Target, a bacterial CdiA-CT RNAse A domain-containing protein from Acidobacteriota: MRLLRRFTLFATLALMLASCSAPPEQRTSPTPLTRESATLRDLSQDEAAGGHTLRKHVGRTDDDLRQRLARERNISAASTYTDRPTAEQAVGAALQQDRSQITAWLNRSGGHPNLVLDYHAPQPVGRTLRRGASTPEPCNQATIVLKYDGASDYHVLTSYPECR

Starting nanobody, numbered sequentially along its chain: QVQLVESVGGLVQPGDSLRLSCAASGPTFRKYNMAWFRQVPGKEREFVSHISTRGSTEYADSVEGRFTISRDSAKRTVYLQMNTLAPEDTAAYYCAAQYSWVLDIYGAEVYVSWGQGTLVTVSS

Predicted structure:
């Protein structure tokens, strides 16, 4: 009695597709592009949501900082990022560095007070004029303040250099 | 994250005193600077007083000499003693916490925890 042969072909075909190696974890080397571009934060969208980094803390002159201290009696310092690319780089880096803290904050139950991040850059990102000082000092640190917008969304409410 | 609960405020007459307390729960109370803010409806929150982790104090000009902030680390509590109350002191009072490394003490934006607020009414 000859029986039955001929239906083994289907199983072999499926296995051949699984033979690829798992390649190593990817070492993709650097995507071609600049990593700074990939981490930049578009602060104009934060400004549209109610933030004020660009208009208060980017590219301000020393006279702007002095006038701000004269006008706003309730602040201890006035500060500015050197320029918009520097601010967007610092904020983007801070958001990437603190991603898990931000995710935990977005997912907490209860209210969402502002989240305050501390960023340390390898070189100065701007300068701070303290009340009572005659000249601004260059700063490597920055403060980033996030405001919750509901539905696991947020914006950068403000960010500025701070010397600590 | 520290959680903050203010004591009951009250209705008082001009010249009266009232003491607010703010109980902190959660770890690390001694790592926070503490502050009181107040808010009149339709206005932004206004800085009232601040106490650092080392006990250094600051006051808004409108309350200096009348209000005293203090903290008790063993009880995890911050206090606001309010003397010589005037109708202008009528507001919701909020306890707030910030990290001790933050240099700006006046901006509400840099505070990471808030109580729910307690109403103080000074009759006019």
């Amino acid at each position: 009695m000859r029986l039955l042969r001929r239906f083994t072909l289907f199983a072999t075909l499926a296995l051949m597709l699984a033979s690829c190696s798992a390649p190593p974890e990817q070492r993709t080397s650097p995507t071609p592009l600049t990593r700074e571009s990939a981490t930049l934060r578009d602060l104009s969208q934060d400004e549209a949501a109610g933030g004020h980094t660009l208009r208060k803390h980017v590219g301000r002159t020393d006279d702007d900082l002095r006038q701000r201290l004269a006008r706003e009696r309730n602040i201890s310092a006035a500060s500015t990022y050197t320029d918009r690319p520097t601010a967007e780089q610092a904020v983007g880096a801070a958001l990437q560095q603190d991603r898990s803290q931000i995710t935990a904050w977005l997912n907490r139950s209860g209210g969402h007070p502002n989240l305050v991040l501390d960023y340390h850059a390898p070189q100065p990102v701007g300068r701070t004029l303290r009340r009572g000082a005659s000249t601004p000092e260059p700063c490597n640190q920055a403060t980033i303040v996030l405001k919750y917008d509901g539905a696991s969304d947020y914006h950068v409410l403000t960010s500025y250099p701070e010397c600590r | 994250q520290v959680q903050l609960v203010e004591s009951v405020g009250g209705l008082v007459q001009p010249g009266d005193s009232l003491r607010l307390s703010c109980a902190a729960s959660g770890p690390t109370f001694r790592k926070y600077n503490m502050a009181w803010f107040r808010q009149v409806p339709g206005k932004e929150r206004e800085f009232v007083s601040h106490i650092s982790t080392r006990g250094s104090t600051e006051y808004a000009d409108s309350v200096e000499g009348r209000f005293t902030i203090s903290r008790d680390s063993a009880k995890r509590t911050v206090y606001l003693q309010m003397n010589t109350l005037a109708p202008e002191d009528t507001a919701a009072y909020y306890c707030a916490a910030q990290y001790s490394w933050v240099l700006d003490i006046y901006g509400a934006e840099v505070y990471v925890s808030w109580g729910q607020g307690t109403l103080v009414t000074v009759s006019s």

Every structure here is computed, and every verdict on binding is a prediction rather than a measurement.

## Candidate 1: Leu103 and Tyr106

In the binder's CDR3, Leu103 rests against target Glu162 and makes a backbone hydrogen bond to it, while Tyr106 lies against the target loop of Asn74, Ile75 and Ser76. Do Leu103→Gly and Tyr106→His weaken or strengthen the grip?

Prediction: They weaken it greatly. The binder cannot be placed reliably, perhaps because glycine loosens CDR3 and both new residues offer less packing surface. The starting design remains the incumbent.

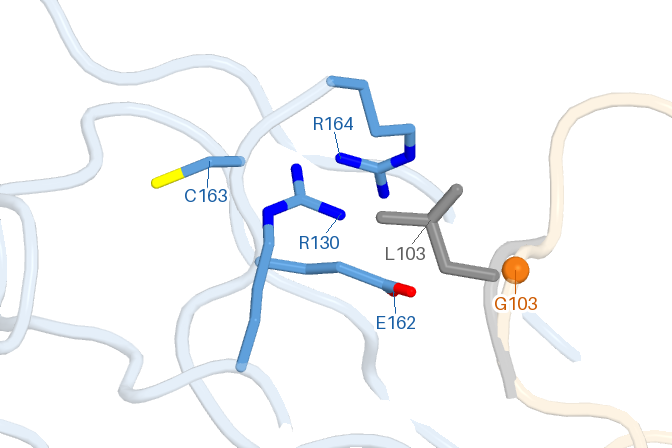
Leu103→Gly overlaid on the incumbent's pose, with the old residue gray, the new one orange, and target Arg130, Glu162, Cys163 and Arg164 blue. In every panel, a dashed line is a polar contact in that particular model; the description keeps to bonds found in a majority of the models.

## Candidate 2: Asp104 and Tyr106

Binder Asp104 grazes target Ser76, Tyr160 and Glu162, close to where Tyr106 meets the target loop. Do Asp104→Thr and Tyr106→Arg leave binding intact?

Prediction: No, they impair it severely. No dependable complex emerges. A flexible, charged arginine may be a poor substitute for a ring beside target Ile75, though either mutation could be responsible.

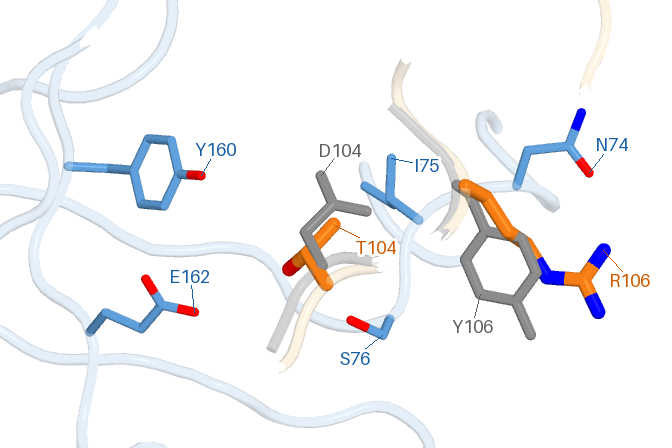
Asp104→Thr and Tyr106→Arg overlaid on the incumbent's pose, with target Asn74, Ile75, Ser76, Tyr160 and Glu162.

## Candidate 3: Leu103 and Ser113

Binder Leu103 leans on target Glu162, and binder Ser113 only brushes target Pro113. Should Leu103→Arg and Ser113→Val go into affinity maturation?

Prediction: No, they seem to undermine binding. Val113 finds no lasting contact. Arg103 keeps the backbone hydrogen bond and lies against target Arg130, Glu162, Cys163 and Arg164. Its positive charge sits close to that of Arg130, so repulsion may outweigh the added packing.

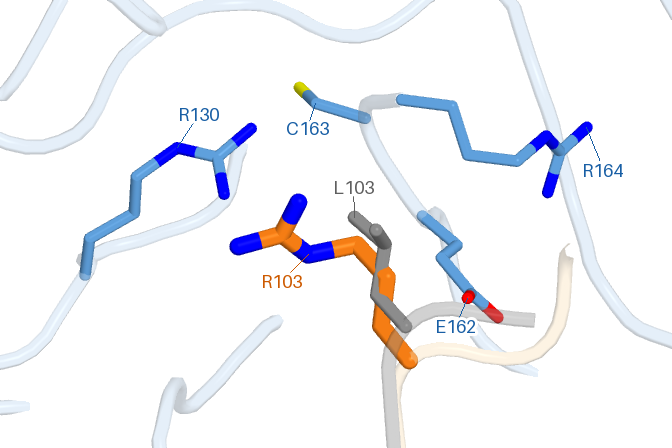
Leu103→Arg with target Arg130, Glu162, Cys163 and Arg164.

## Candidate 4: Leu103 and Asp104

Both of these binder residues meet target Glu162, the aspartate only lightly. True or false: with Leu103→Arg and Asp104→Tyr, the binder no longer binds as well as the incumbent?

Prediction: True, it binds far less well. Its position on the target becomes uncertain. Arg103 still allowed a defined complex in candidate 3, which suggests that the bulky tyrosine adds trouble of its own.

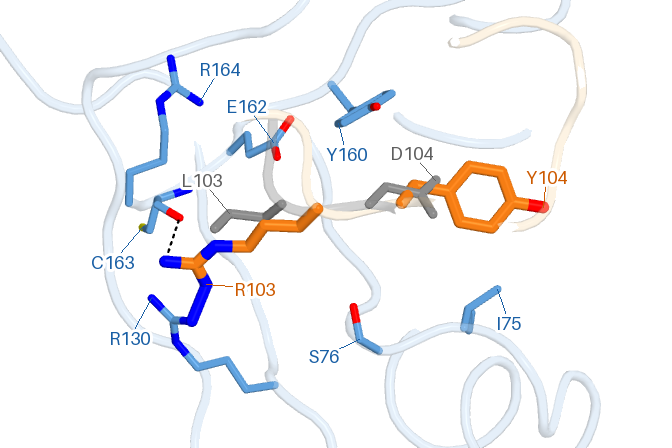
Leu103→Arg and Asp104→Tyr with target residues including Ser76, Arg130, Tyr160 and Glu162.

## Candidate 5: Trp101 and Leu103

Binder Trp101 spans Leu117 and Asp118 on a target strand and Arg164 in a target loop, while Leu103 sits on target Glu162. Which way does affinity move with Trp101→Val and Leu103→Met?

Prediction: Sharply downward. The modelled binder finds no convincing seat. Valine probably cannot cover the surface that tryptophan's two rings do, although methionine may share the blame.

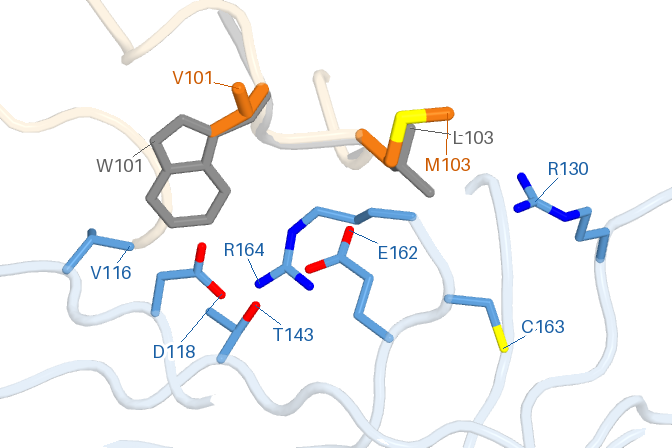
Trp101→Val and Leu103→Met overlaid on the incumbent's pose, with target residues including Val116, Asp118, Glu162 and Arg164.

## Candidate 6: Tyr99 and Trp101

Binder Tyr99 skims target Gln101 and Val116, and binder Trp101 covers target Leu117, Asp118 and Arg164. Do Tyr99→Arg and Trp101→Tyr loosen or tighten the hold?

Prediction: They loosen it greatly. There is no trustworthy arrangement from which to read contacts. Keeping a ring at binder position 101 is not enough here, possibly because it is smaller, or because arginine suits the nonpolar Val116 poorly.

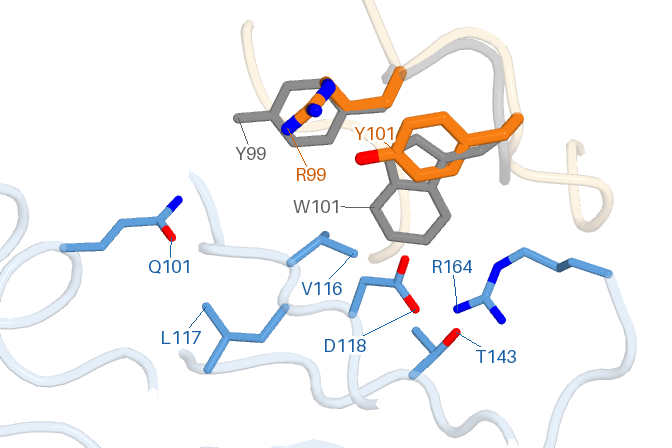
Tyr99→Arg and Trp101→Tyr overlaid on the incumbent's pose, with target residues including Gln101, Val116, Leu117, Asp118 and Arg164.

## Candidate 7: Leu103 and Tyr106 again

Binder Leu103 engages target Glu162, and Tyr106 covers target Asn74 through Ser76. Does binding survive Leu103→Arg and Tyr106→Val?

Prediction: No, it suffers badly. The complex loses its definition. Valine is hydrophobic but may be too short to replace the ring, compounding the repulsion suspected for Arg103.

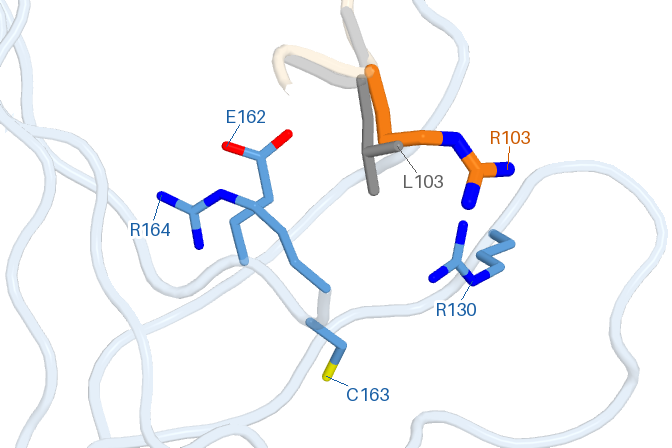
Leu103→Arg overlaid on the incumbent's pose, with target Arg130, Glu162, Cys163 and Arg164.

## Candidate 8: Leu103 and Glu109

Binder Glu109 makes a backbone hydrogen bond to target Asn114 and rests against target Leu157, while Leu103 holds target Glu162. Do Leu103→Thr and Glu109→Arg belong in a maturation round?

Prediction: No, they seem to undermine binding severely. No reliable placement remains. Reversing a charge and shortening a hydrophobic side chain may unsettle both backbone hydrogen bonds, but the effects cannot be separated.

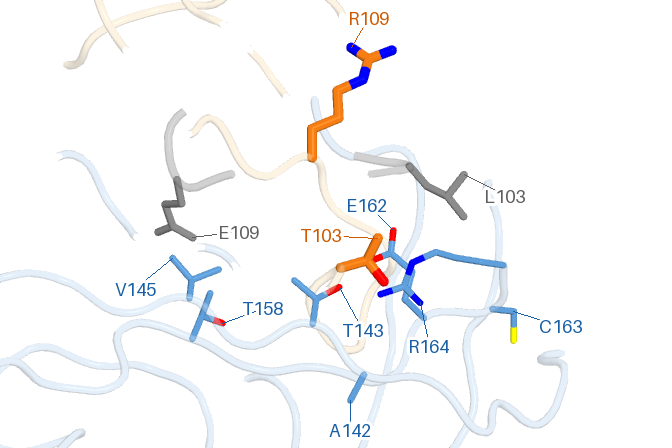
Leu103→Thr and Glu109→Arg overlaid on the incumbent's pose, with target residues including Val145, Thr158, Glu162 and Arg164.

## Candidate 9: Tyr99 and Tyr111

These CDR3 tyrosines make only glancing contacts, Tyr99 with target Gln101 and Val116, and Tyr111 with target Asn114. True or false: with Tyr99→Leu and Tyr111→Trp, binding falls short of the incumbent's?

Prediction: True, and by a long way. The binder has no clear position on the target. Such light contacts do not explain the loss, so the tyrosines may help to shape CDR3 itself.

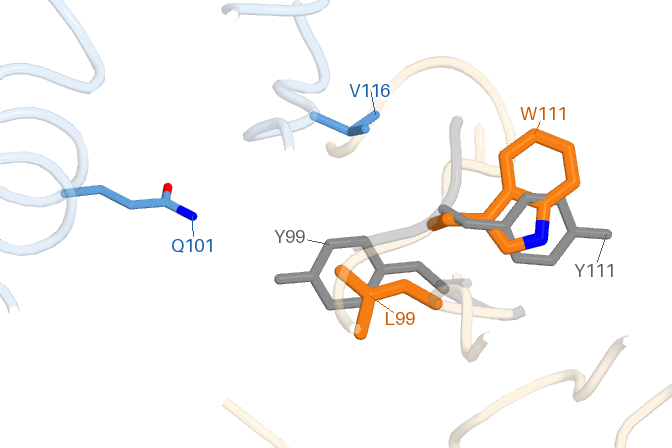
Tyr99→Leu and Tyr111→Trp overlaid on the incumbent's pose, with target Gln101 and Val116.

## Candidate 10: Val102 and Tyr111

Binder Val102 just reaches target Glu162, as Tyr111 does target Asn114. Where does affinity go with Val102→Lys and Tyr111→Gln?

Prediction: Steeply downward. No credible complex forms in the model. A lysine might seem a good partner for Glu162, but target Arg164 is also nearby and could repel it. Losing the binder's ring at 111 may matter too.

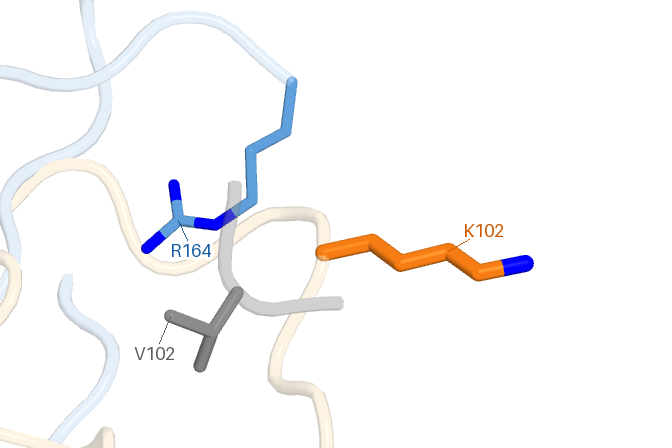
Val102→Lys overlaid on the incumbent's pose, with target Arg164.

## Candidate 11: Arg54 and Val112

Arg54 in CDR2 has no persistent contact with the target, while Val112 in CDR3 sits against target Val116. Do Arg54→Lys and Val112→Ile weaken or strengthen the grip?

Prediction: They strengthen it. Lys54 likewise finds no partner, and Ile112 keeps the contact with Val116. Its extra carbon may fill that hydrophobic contact better, although neither mutation is tested alone. Both carry forward in the new incumbent.

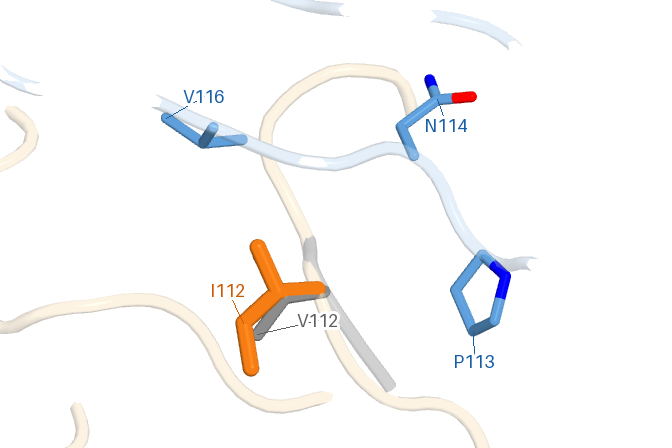
Val112→Ile with target Pro113, Asn114 and Val116.

## Candidate 12: Tyr106 and Glu109

Binder Tyr106 lies along target Asn74 through Ser76, and Glu109 meets target Asn114 and Leu157. Do Tyr106→Glu and Glu109→Gly leave binding intact?

Prediction: No, they impair it heavily. The binder cannot be located with any assurance. It probably loses packing at both sites, and glycine may also loosen the backbone that bonds to Asn114.

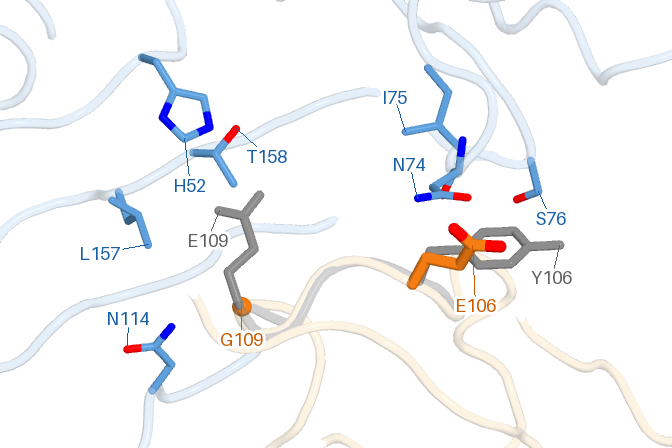
Tyr106→Glu and Glu109→Gly overlaid on the incumbent's pose, with target residues including Asn74, Ile75, Ser76, Asn114 and Leu157.

## Candidate 13: Arg30 and Thr53

Neither Arg30 in CDR1 nor Thr53 in CDR2 touches the target consistently. Should Arg30→Ser and Thr53→Val go into affinity maturation?

Prediction: They are optional, as binding seems unaffected. The new residues also stay out of the interface, which probably explains the tolerance. The incumbent is kept without them.

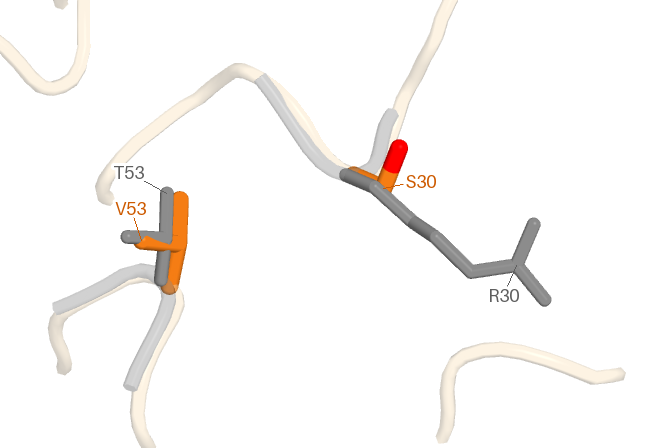
Arg30→Ser and Thr53→Val, with no target residue near enough to draw.

## Candidate 14: Tyr99 and Tyr111 again

Binder Tyr99 still brushes target Gln101 and Val116, and Tyr111 brushes target Asn114. True or false: with Tyr99→Asp and Tyr111→Phe, the binder no longer matches the incumbent?

Prediction: True, it binds much less well. Phe111 keeps the faint contact with Asn114, whereas Asp99 loses touch with the target. Suspicion falls on the short, charged aspartate, a poor match for Val116, though this pair does not isolate it.

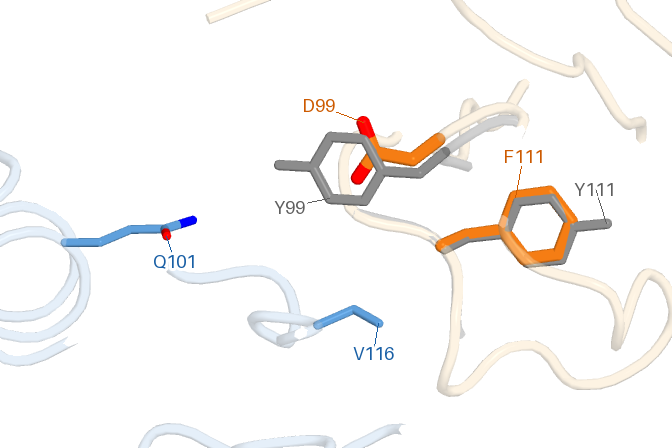
Tyr99→Asp and Tyr111→Phe with target Gln101 and Val116.

## Candidate 15: Asp104 and Gly107

Binder Asp104 grazes target Ser76, Tyr160 and Glu162, while Gly107, also in CDR3, has no regular partner. Which direction does affinity take with Asp104→Gln and Gly107→Ser?

Prediction: Upward. Gln104 lightly meets the same residues plus target Ile75, and Ser107 just reaches target Asn74. These contacts explain little, but removing a negative charge near Glu162 may help, as may stiffening the loop by replacing glycine. This candidate becomes the incumbent.

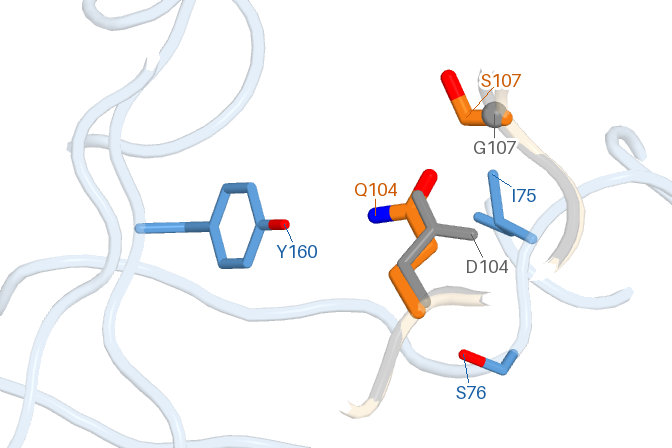
Asp104→Gln and Gly107→Ser with target Ile75, Ser76 and Tyr160.

## Candidate 16: Ser107 and Tyr111

Binder Ser107 skims target Asn74, and Tyr111 skims target Asn114. Do Ser107→Ala and Tyr111→His loosen or tighten the hold?

Prediction: They loosen it. Ala107 loses its contact, while His111 keeps a faint one. Elsewhere, binder Gln104 gains hydrogen bonds to the backbone of target Ser76 and Ala77, but Trp101 comes off target Leu117 and Leu103 off target Arg164. The loop seems to shift, giving up packing that the new bonds do not repay.

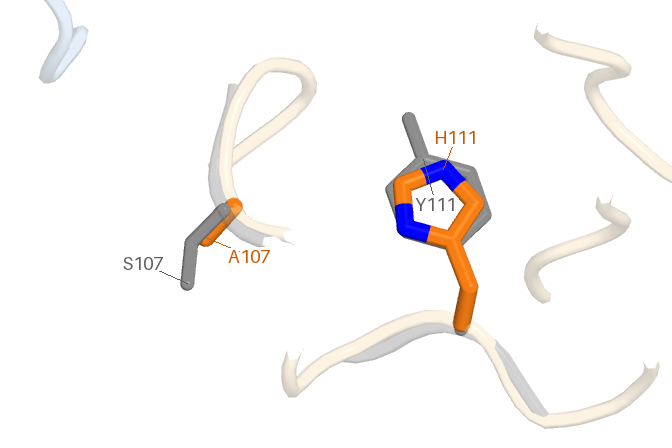
Ser107→Ala and Tyr111→His, with no target residue close enough to show.

## Candidate 17: Tyr99 and Ser100

In the incumbent, Tyr99 now rests against target Val116, while its neighbour Ser100 makes no sustained contact. Is binding preserved with Tyr99→Lys and Ser100→Pro?

Prediction: No, it is impaired. Neither new residue engages the target, and binder Leu103 parts from target Arg164. The missing ring is a plausible cause, as is proline's constraint on the backbone.

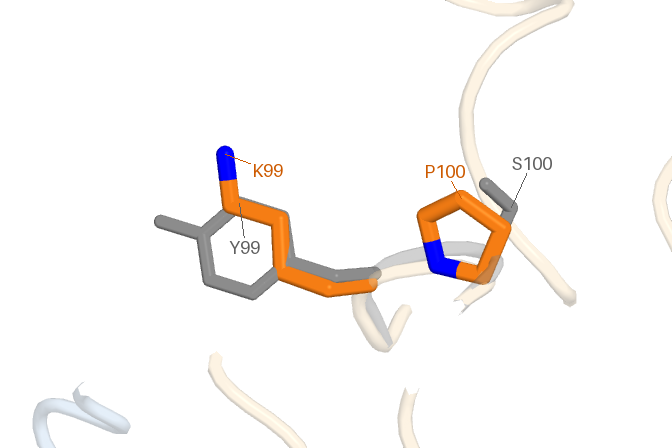
Tyr99→Lys and Ser100→Pro, with the incumbent overlaid on the new pose and no target residue near enough to draw.

## Candidate 18: Tyr99 and Tyr106

Binder Tyr99 leans on target Val116, and Tyr106 on target Asn74, Ile75 and Ser76. Do Tyr99→Phe and Tyr106→Phe belong in a maturation round?

Prediction: They are optional, since binding seems about the same. Phe99 only grazes Val116, Phe106 keeps Asn74 and Ile75 but not Ser76, and binder Leu103 slips off target Arg164. The rings appear to matter more than their hydroxyls. The incumbent stays.

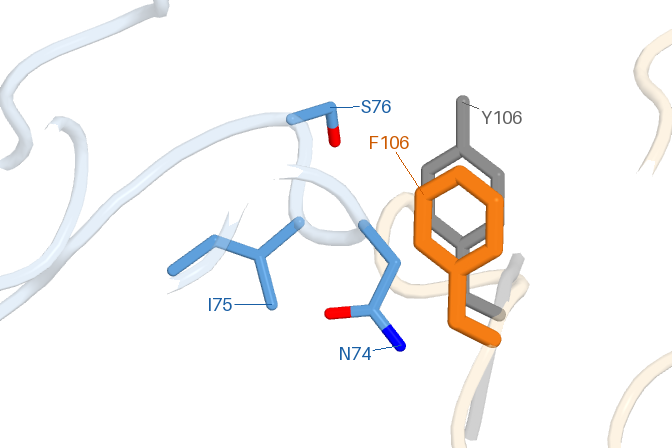
Tyr106→Phe with target Asn74, Ile75 and Ser76.

## What the target asks of a binder

The best design overall is candidate 15: QVQLVESVGGLVQPGDSLRLSCAASGPTFRKYNMAWFRQVPGKEREFVSHISTKGSTEYADSVEGRFTISRDSAKRTVYLQMNTLAPEDTAAYYCAAQYSWVLQIYSAEVYISWGQGTLVTVSS

It carries Arg54→Lys, Asp104→Gln, Gly107→Ser and Val112→Ile. It is predicted to bind far better than the starting design, with moderate confidence in the modelled interface.

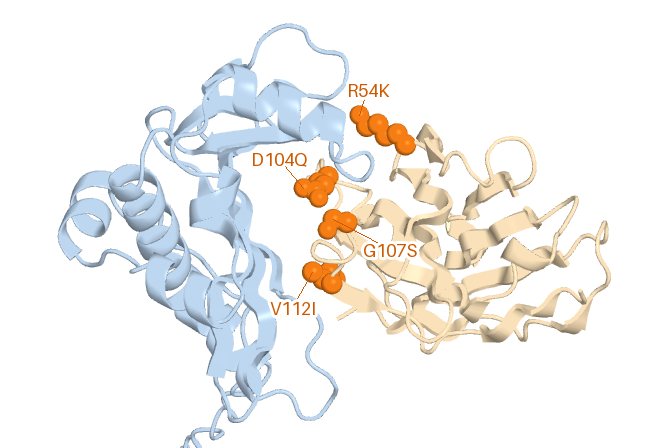
The final complex, with the target pale blue, the binder pale orange and the side chains that differ from the start as orange spheres.

The predictions favor an interface carried by CDR3. Binder Tyr99, Trp101 and Ile112 gather around target Val116, with the tryptophan extending to target Leu117, Asp118 and Arg164. Binder Tyr106 covers the target loop from Asn74 to Ser76. The preferred side chains are tyrosine or phenylalanine at 99 and 106, tryptophan at 101, and a branched hydrophobic one at 112.

Binder Leu103 and Glu109 also look worth keeping. Leu103 makes a backbone hydrogen bond to target Glu162 and lies against it and Arg164. Glu109 makes one to target Asn114, and also hydrogen-bonds to target His52 and rests on Leu157. Neutral, polar Gln104 and Ser107 are favored as a pair in the binder, and framework Asp61 adds a salt bridge to target Arg73.

The predictions argue against positive charge at binder position 103, near target Arg130, and against giving up the rings at 99, 101 or 106. Every candidate that replaces Tyr111 also fares worse, so a light contact is no guarantee that a position is free to change. Because all mutations come in pairs, these preferences are inferences, but they point toward keeping the aromatic and hydrophobic residues of CDR3 and making modest changes around them.